# Mutations in an antibody Fv against a putative pterin-4-alpha-carbinolamine dehydratase

A histidine ends the chain of the target, a putative pterin-4-alpha-carbinolamine dehydratase, presenting a ring that can both pack and form hydrogen bonds. The site around it combines charged and nonpolar residues on helices with a nearby strand and loop.

Target sequence: MKLSEENCRPIEKGERPLSGSEVQELSREVPGWAQRNAAIEREFSFKDFSEAMEFVNTVAGLAASEDHHPDISIMYNKVGLRLETHKIGGLSRNDFILAAKIDEMKAH

Starting Fv sequence: VH: QVQLVQSGAEVKKPGASVKVSCKASGETSTSQWMHWVRQAPGQGLEWMGRIFPATGFTKYAPRLQDRVTMTRDTSTSTVYMELSSLRSEDTAVYYCARNDNSDKTAYWGQGTTVTVSS VL: DVVMTQSPLSLPVTLGQPASISCKSSQSVLDDDGNDLLHWFQQRPGQSPRRLIYKASNRSSGVPDRFSGSGSGTDFTLKISRVEAEDVGVYYCMQSAWSYNTFGQGTRLEIK

A model of the two together, with the target as the first chain:
């Protein structure tokens, strides 16, 4: 089953972050995302500001529907997304599920 | 296996509206764009727009933006395309399609013939 | 809108001979990841379209290797190395690099 076909789930109290090997395995499903400390990040570039903002609004809708949210940075036609699971101080499967869905959304 | 199954043929008068459905059978994913494409008799393919079922977000071709509405019902894995203020020029076969960019697979519905005549 | 221009629009071919279809876009379809977001579709008589090639050069699942795609930026080509009777139909290019997808006008391939 493709990672993008899964849904984010609520993170339980006391749940541990993914291990390094689990992160390595999941990162193969989202090769455009780079690990930065306890997060994964990707920068997206668009033809102009209008297209960048459409992408941002679409990502926001997806994040709300999954109840899992990236940090979003907007610099004109560039959008930086950073995913982590603050509740556990690291990465969860949710971070990779949302990253995979965002990649599908970008590749219309 | 995913299969896109569309609703049946429609005959409409000018000025009416038509709503075509497209049901995805065999999976429940909502995180793939569903496109609508039409083809008038003897003509090429015209992209009408797309919908992202998870969010309901839509993007419409500028020529059709004032008349087309796309919606979804995620509980039934169905998307809809509604075209209002029909004209004879809207006579066409209407297709839904899903082009999965992360997958080597693309899916097309069987097509729905809409005939607009007085 | 990004305009996709195909040539030729009509392509009579002898069975077993090669065929080549050109598609030119009015704007670059190259994305930030180095992918040309240009795709080729085949529509056989009386059937729904099917995707042959995605991202300029990648064959979709189940597509014979006699079909190949090439090109970059604005100029793209679909080639059929040896035309078979089942290849009769209309071929469309389509770009997905911009907010609105657009198709070429189509190339009708016929056996002469």
């Amino acid at each position: 089953m493709k990672l993008s076909e899964e849904n984010c789930r609520p993170i339980e109290k006391g749940e541990r972050p993914l291990s390094g090997s689990e992160v390595q395995e999941l990162s193969r499903e989202v090769p455009g995302w780079a690990q930065r400390n306890a997060a994964i990040e990707r920068e997206f570039s668009f033809k102009d500001f209008s297209e960048a903002m459409e992408f941002v609004n679409t990502v926001a809708g997806l994040a709300a529907s999954e109840d899992h949210h990236p940090d979003i940075s907007i610099m004109y036609n560039k959008v930086g997304l950073r995913l982590e699971t603050h509740k556990i101080g690291g990465l969860s499967r949710n971070d990779f599920i949302l990253a995979a869905k965002i990649d599908e959304m970008k590749a219309h | 296996q995913v299969q896109l199954v569309q609703s049946g043929a429609e005959v409409k008068k000018p000025g009416a509206s038509v709503k075509v459905s497209c049901k995805a059978s065999g999976e429940t994913s909502t995180s793939q764009w569903m496109h609508w494409v039409r083809q008038a008799p003897g003509q090429g393919l015209e992209w009408m727009g797309r919908i992202f079922p998870a969010t309901g977000f839509t993007k419409y071709a500028p020529r059709l933006q004032d008349r087309v509405t796309m919606t979804r019902d995620t509980s039934t894995s169905t998307v809809y395309m509604e075209l209002s203020s029909l004209r004879s020029e809207d006579t066409a076969v209407y297709y839904c399609a899903r082009n999965d960019n992360s997958d080597k697979t693309a899916y097309w519905g069987q097509g729905t013939t809409v005939t607009v005549s007085s | 809108d990004v305009v996709m221009t195909q040539s030729p629009l009509s392509l009579p071919v002898t069975l077993g001979q090669p065929a080549s279809i050109s598609c030119k876009s009015s704007q670059s379809v190259l994305d930030d990841d180095g992918n040309d977001l240009l795709h080729w579709f085949q529509q056989r008589p009386g059937q729904s379209p099917r995707r042959l090639i995605y991202k300029a050069s990648n064959r979709s699942s189940g597509v014979p290797d006699r079909f190949s795609g090439s090109g970059s930026g604005t100029d793209f080509t679909l080639k059929i190395s040896r035309v078979e009777a089942e290849d009769v139909g209309v071929y469309y290019c389509m770009q997905s690099a911009w907010s609105y997808n657009t198709f070429g006008q189509g190339t009708r391939l016929e056996i002469k």

Residues are numbered sequentially along each chain, not by an antibody convention, and binder residues are labeled heavy or light. All structures and binding effects were computed, and none was measured experimentally.

In the starting model, the heavy chain faced the helices and the terminal His108 of the target, while the light chain reached target Arg42, Ser45 and Lys47. Each trial was compared with the parent sequence, meaning the best design up to that point.

## Trial 1: heavy K59R

Heavy K59R, in CDR-H2, was predicted to diminish binding greatly. The lysine had packed against target Glu54 and formed a salt bridge with it. Arginine keeps the charge but ends in a broader, flatter group, which may have fitted less well. The variant could not be placed reliably enough to check this.

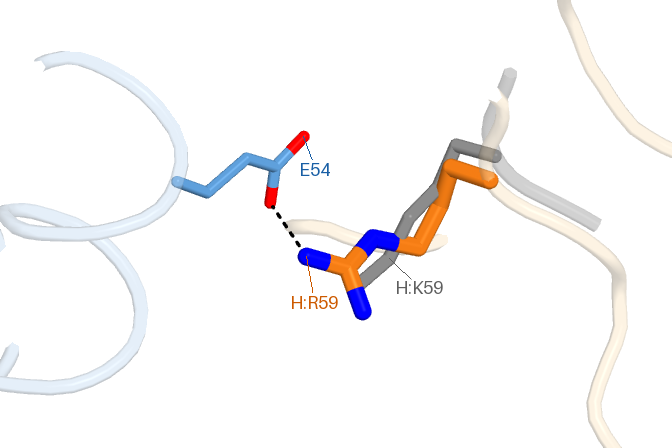
Heavy K59R near target Glu54, with the old side chain in gray, the new one in orange and the target residue in blue. Throughout, dashed lines are the polar contacts of just the one model drawn; the text goes by what most predictions agree on, which may be fewer bonds.

## Trial 2: light S99G

Light S99G, in CDR-L3, was computed to be strongly unfavorable. The serine had only grazed target Glu51 and Glu54, and the variant had no dependable bound structure. Such slight contacts did not explain the loss, although glycine may have made the loop too flexible.

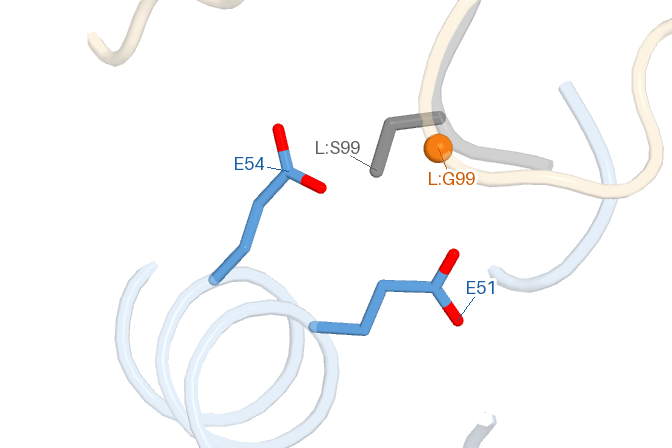
Light S99G beside target Glu51 and Glu54.

## Trial 3: light W98F

With light W98F, the Fv was predicted to bind much more weakly. This CDR-L3 tryptophan had rested against target Lys47, whose long side chain suits a broad aromatic face. Phenylalanine may have offered too little surface, though its position remained uncertain.

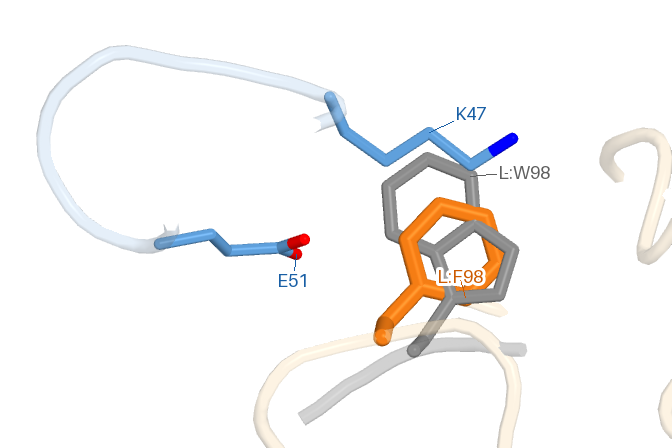
Light W98F with target Lys47 and Glu51.

## Trial 4: light D32N

Light D32N, in CDR-L1, was predicted to diminish binding sharply. The aspartate had packed against target Ser45 and hydrogen-bonded to its backbone. No trustworthy arrangement emerged for the variant. Because asparagine is similar in size but neutral, the result suggested a need for negative charge beside this strand.

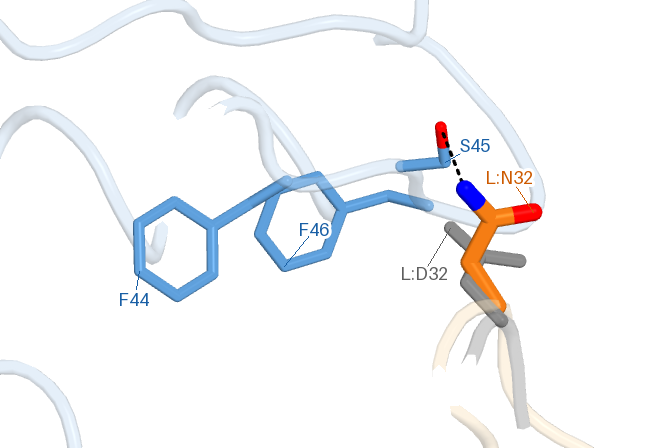
Light D32N alongside target Phe44, Ser45 and Phe46.

## Trial 5: heavy S31N and heavy T55S

Together, heavy S31N and T55S were computed to be highly unfavorable. Heavy Ser31, in CDR-H1, had hydrogen-bonded to target Lys101, and heavy Thr55, in CDR-H2, had lain against target Gly61 and Leu62. The new contacts could not be established. Added bulk at the first position, a lost methyl group at the second, or both could have been responsible.

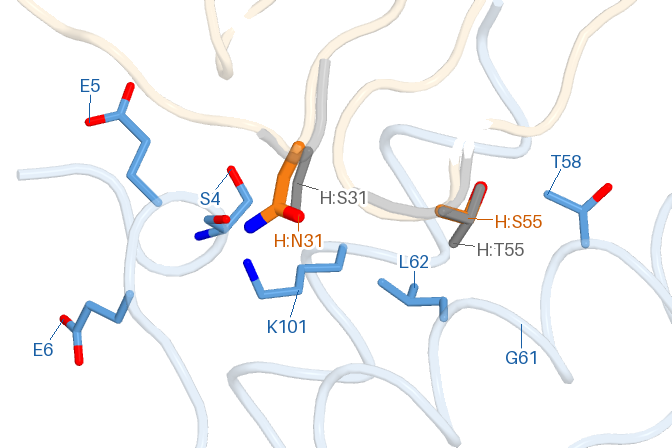
Heavy S31N and T55S, with the variant laid onto the earlier design's pose, near target Glu5, Gly61, Leu62 and Lys101.

## Trial 6: heavy A54V

The heavy A54V variant was predicted to bind more weakly. The CDR-H2 alanine had made only glancing contact with target Ser65. A branched valine might have crowded the helix or strained its own loop, but the modelled complex was too uncertain to show either effect.

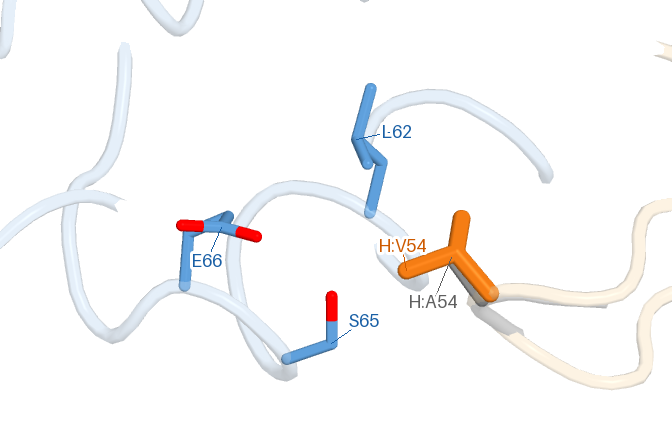
Heavy A54V near target Leu62, Ser65 and Glu66.

## Trial 7: light W98Q

Light W98Q was predicted to diminish binding severely. It replaced the indole lying against target Lys47 with a flexible amide, and the Fv found no well-defined position. Since neither a smaller ring nor a polar side chain had substituted for tryptophan, its large, flat surface probably mattered.

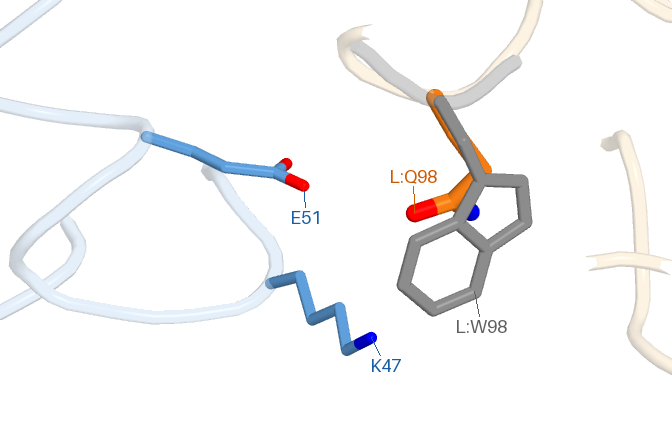
Light W98Q with target Lys47 and Glu51.

## Trial 8: heavy D100H

Heavy D100H, in CDR-H3, was predicted to boost binding. The aspartate had made no lasting contact with the target, whereas histidine hydrogen-bonded to target Glu104. Replacing a carboxylate with a hydrogen-bond donor plausibly suited this acidic neighbor, even though heavy Asn101 stopped packing against target Ala107. The variant became the parent sequence.

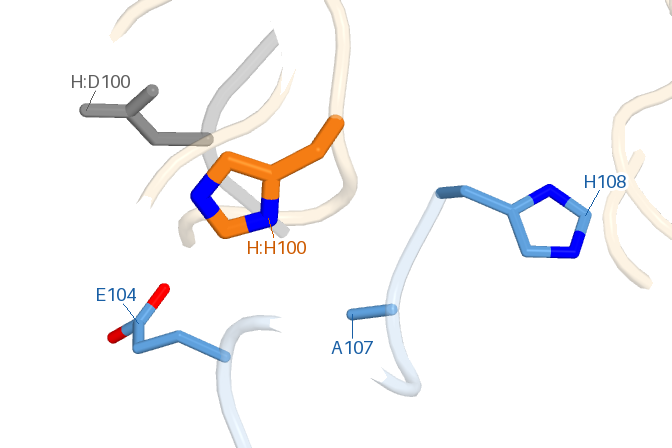
Heavy D100H, with the old binder laid onto the new pose, near target Glu104, Ala107 and His108.

## Trial 9: light S96Q

Light S96Q, in CDR-L3, was computed to be very unfavorable. The serine had just brushed target His108, and the glutamine's contacts could not be assigned with confidence. The longer side chain may have lacked room beside the end of the target chain.

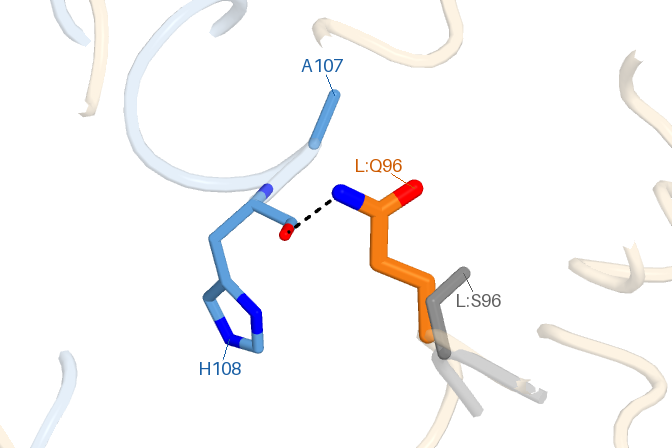
Light S96Q beside target Ala107 and His108.

## Trial 10: heavy F52L

With heavy F52L, in CDR-H2, the Fv was predicted to bind much more tightly. Leucine packed against target Met105, as phenylalanine had, but the neighboring CDR-H1 loop changed partners. Heavy Ser29 and Ser31 gained hydrogen bonds to target Glu104. Heavy Ser31 also formed a backbone-to-backbone hydrogen bond with target Met105 and gave up its bond to target Lys101.

The smaller side chain may have preserved nonpolar contact while letting CDR-H1 settle against the helix. F52L joined D100H in the parent sequence.

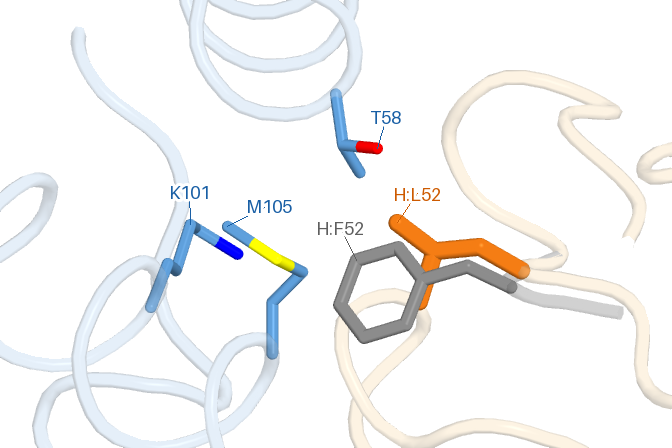
Heavy F52L among target Thr58, Lys101 and Met105.

## Trial 11: heavy W33F and heavy H100S

The combination of heavy W33F and H100S was predicted to diminish binding greatly. In the parent sequence, heavy Trp33 of CDR-H1 packed against target Thr58, Met105 and His108 and hydrogen-bonded to the Met105 backbone, while heavy His100 rested against target Glu104. Phenylalanine lacks the indole's hydrogen-bond donor, and serine has less reach than histidine. The variant's placement was unreliable, and the loss could not be assigned to either mutation alone.

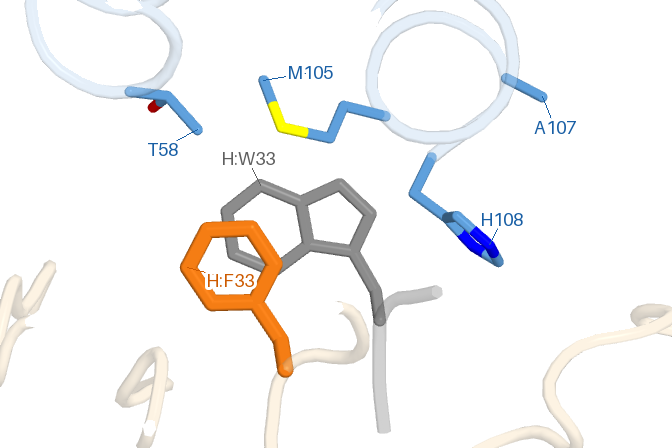
Heavy W33F with target Thr58, Met105, Ala107 and His108.

## Trial 12: heavy R50G

Heavy R50G, in CDR-H2, was computed to be strongly unfavorable. Arginine had formed a salt bridge with target Glu54 and packed against target His108, whereas glycine made no persistent contact. Light Leu30 also lost its hydrogen bond to target Lys47, and light Ser96 and Asn101 lost theirs to target His108. A new bond from light Ser99 to target Glu51 evidently did not compensate. The arginine may therefore have helped seat both chains.

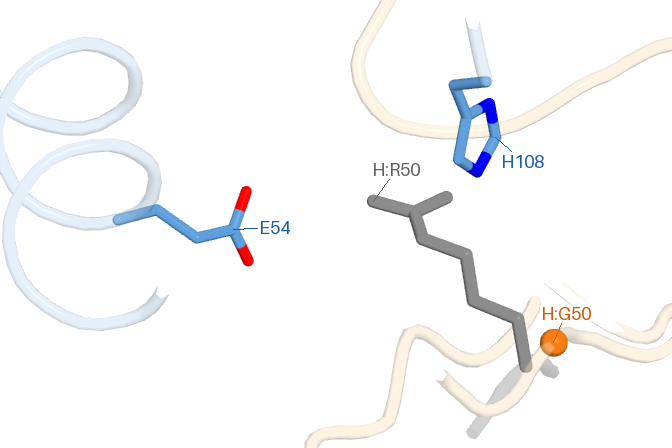
Heavy R50G near target Glu54 and His108.

## Trial 13: heavy H35N and light D33Y

The variant carrying heavy H35N and light D33Y was predicted to bind far more weakly. Heavy His35, in CDR-H1, had hydrogen-bonded to the backbone of target His108, and light Asp33, in CDR-L1, had formed salt bridges with target Arg42 and Lys106. Neither replacement engaged the target consistently.

The salt bridge from heavy Arg50 to target Glu54 also disappeared, as did hydrogen bonds from light Leu30 to target Lys47 and from light Asp32 to target Ser45. Either the shorter asparagine or the bulky, uncharged tyrosine could have started this disruption.

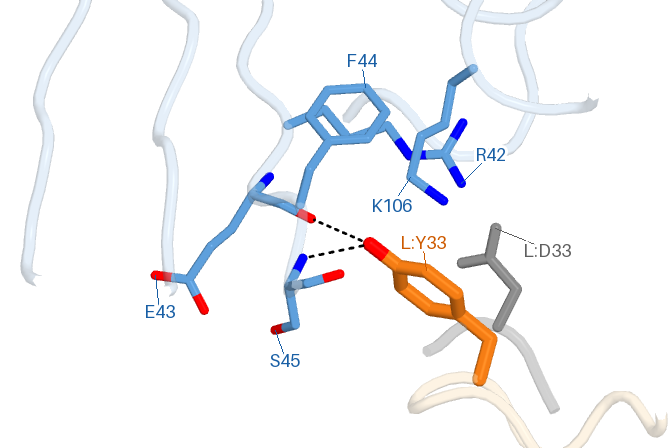
Light D33Y near target Arg42, Ser45 and Lys106.

## Trial 14: light D32T

Light D32T was predicted to diminish binding. Threonine kept the packing and backbone hydrogen bond at target Ser45 but lost the salt bridge that aspartate made with target Lys106 in this parent sequence. Elsewhere, heavy Arg50 and light Ser99 lost polar contacts with target Glu54, as did light Asn101 with target His108. Taken with D32N, this suggested that a neutral polar group could not replace the charge.

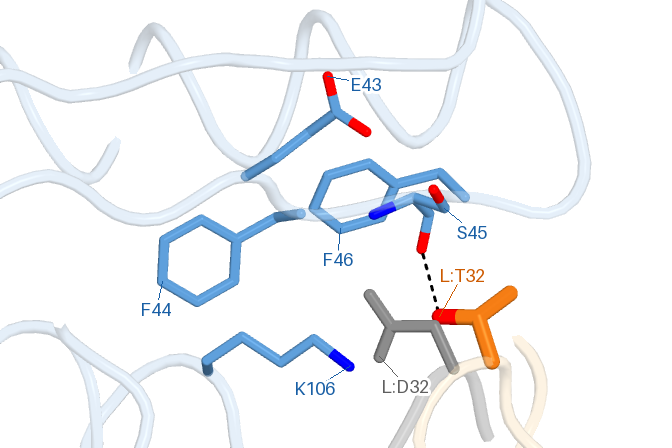
Light D32T alongside target Phe44, Ser45 and Lys106.

## Trial 15: heavy K59R

Heavy K59R, now in a parent sequence containing D100H and F52L, was computed to be unfavorable. The penalty was smaller than in trial 1. Arginine retained the salt bridge with target Glu54 but lacked lysine's packing against it, suggesting that side-chain shape counted as well as charge.

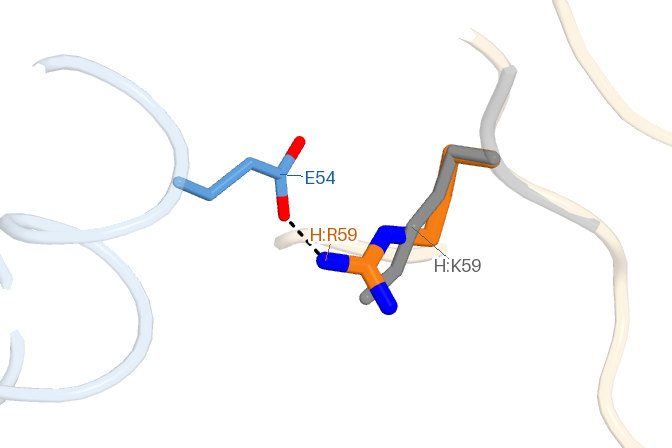
Heavy K59R beside target Glu54.

## Trial 16: heavy F57S

Heavy F57S, in CDR-H2, was predicted to leave binding about the same. The ring had lain against target Asn57 and Thr58, whereas serine scarcely reached the latter. Heavy Arg50 lost its salt bridge with target Glu54, and light Ser96 its backbone hydrogen bond to target His108. The contacts did not explain why these losses were tolerated. The parent sequence kept phenylalanine.

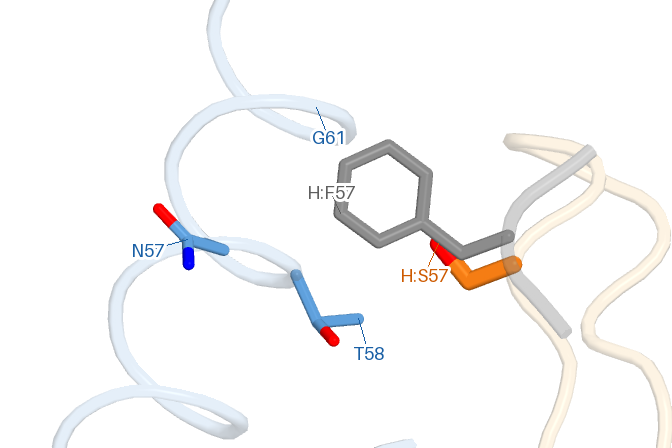
Heavy F57S with target Asn57, Thr58 and Gly61.

## Trial 17: heavy E27S

Heavy E27S, in CDR-H1, was computed to be roughly neutral. Glutamate had packed against target Glu5 despite their like charges, and serine made only marginal contact. Relief of repulsion may have offset the lost packing. The mutation was not carried forward.

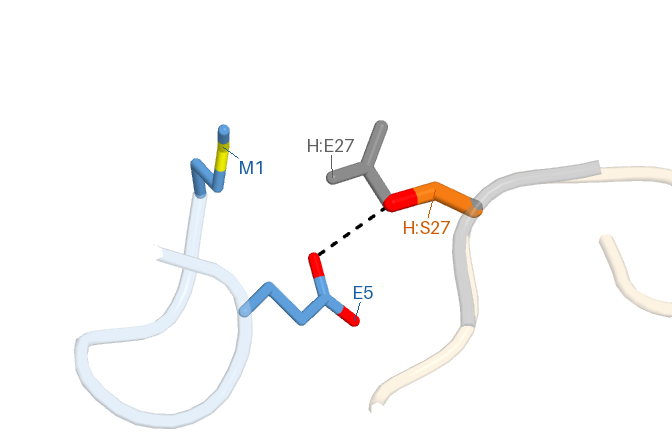
Heavy E27S near target Met1 and Glu5.

## Trial 18: heavy T55V and light N101H

Heavy T55V and light N101H together were predicted to boost binding. Valine, like threonine, packed against target Gly61 and Leu62, and the CDR-L3 histidine kept asparagine's hydrogen bond to the target His108 backbone. Heavy Arg50 exchanged packing against that target histidine for a hydrogen bond, while heavy Trp33 lost its packing there and light Ser96 its backbone bond. The backbone of light Ser28 gained a hydrogen bond to target Lys47, and light Trp98 gained packing against target Glu51.

Valine may have better suited the nonpolar patch, or histidine may have adjusted the fit around the target's terminus, but neither was tested alone. Both were retained.

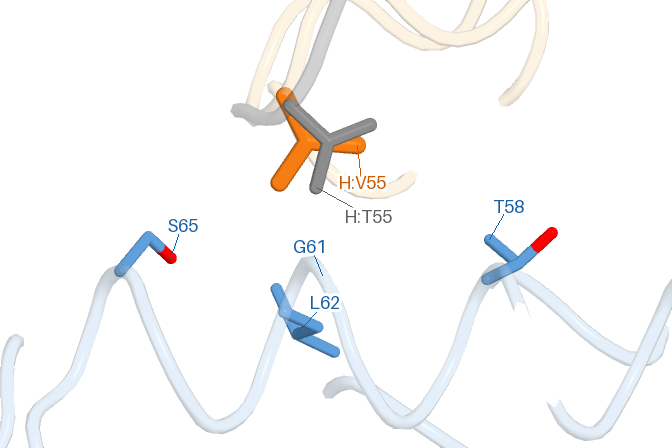
Heavy T55V among target Thr58, Gly61, Leu62 and Ser65.

## The resulting design and the target's preferences

The best design carried heavy F52L, T55V and D100H with light N101H, and was predicted to bind much more tightly than the starting Fv. Its interface was modelled with confidence.

Final Fv sequence: VH: QVQLVQSGAEVKKPGASVKVSCKASGETSTSQWMHWVRQAPGQGLEWMGRILPAVGFTKYAPRLQDRVTMTRDTSTSTVYMELSSLRSEDTAVYYCARNHNSDKTAYWGQGTTVTVSS VL: DVVMTQSPLSLPVTLGQPASISCKSSQSVLDDDGNDLLHWFQQRPGQSPRRLIYKASNRSSGVPDRFSGSGSGTDFTLKISRVEAEDVGVYYCMQSAWSYHTFGQGTRLEIK

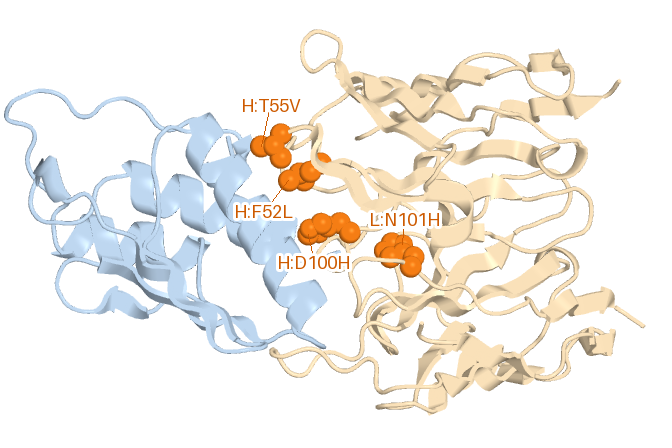
The whole final complex, with the target in pale blue, the binder in pale orange and side chains that differ from the start as orange spheres.

Around target Met105, the predictions favored leucine over phenylalanine at heavy 52, next to heavy Trp33. Target Glu104 was best met by hydrogen-bond donors, namely heavy Ser29, Ser31, Gln32 and His100. The terminal His108 of the target was held by heavy Arg50, heavy His35 and light His101, while heavy Val55 covered target Gly61 and Leu62. The evidence for heavy 31, 33, 35 and 55 and light 101 came from paired mutations, so those individual preferences were less certain.

The predictions also favored complementary charges, with heavy Arg50 and Lys59 facing target Glu54 and light Asp32 and Asp33 facing target Lys106 and Arg42, although light Asp33 was likewise changed only in a pair. Beside target Lys47, they favored the full indole of light Trp98.

Heavy 27 and 57 each tolerated serine. The changes to avoid, according to the predictions, were neutralizing heavy Arg50 or light Asp32, exchanging heavy Lys59 for arginine, shrinking light Trp98, enlarging heavy Ala54 or light Ser96, and placing glycine at light 99.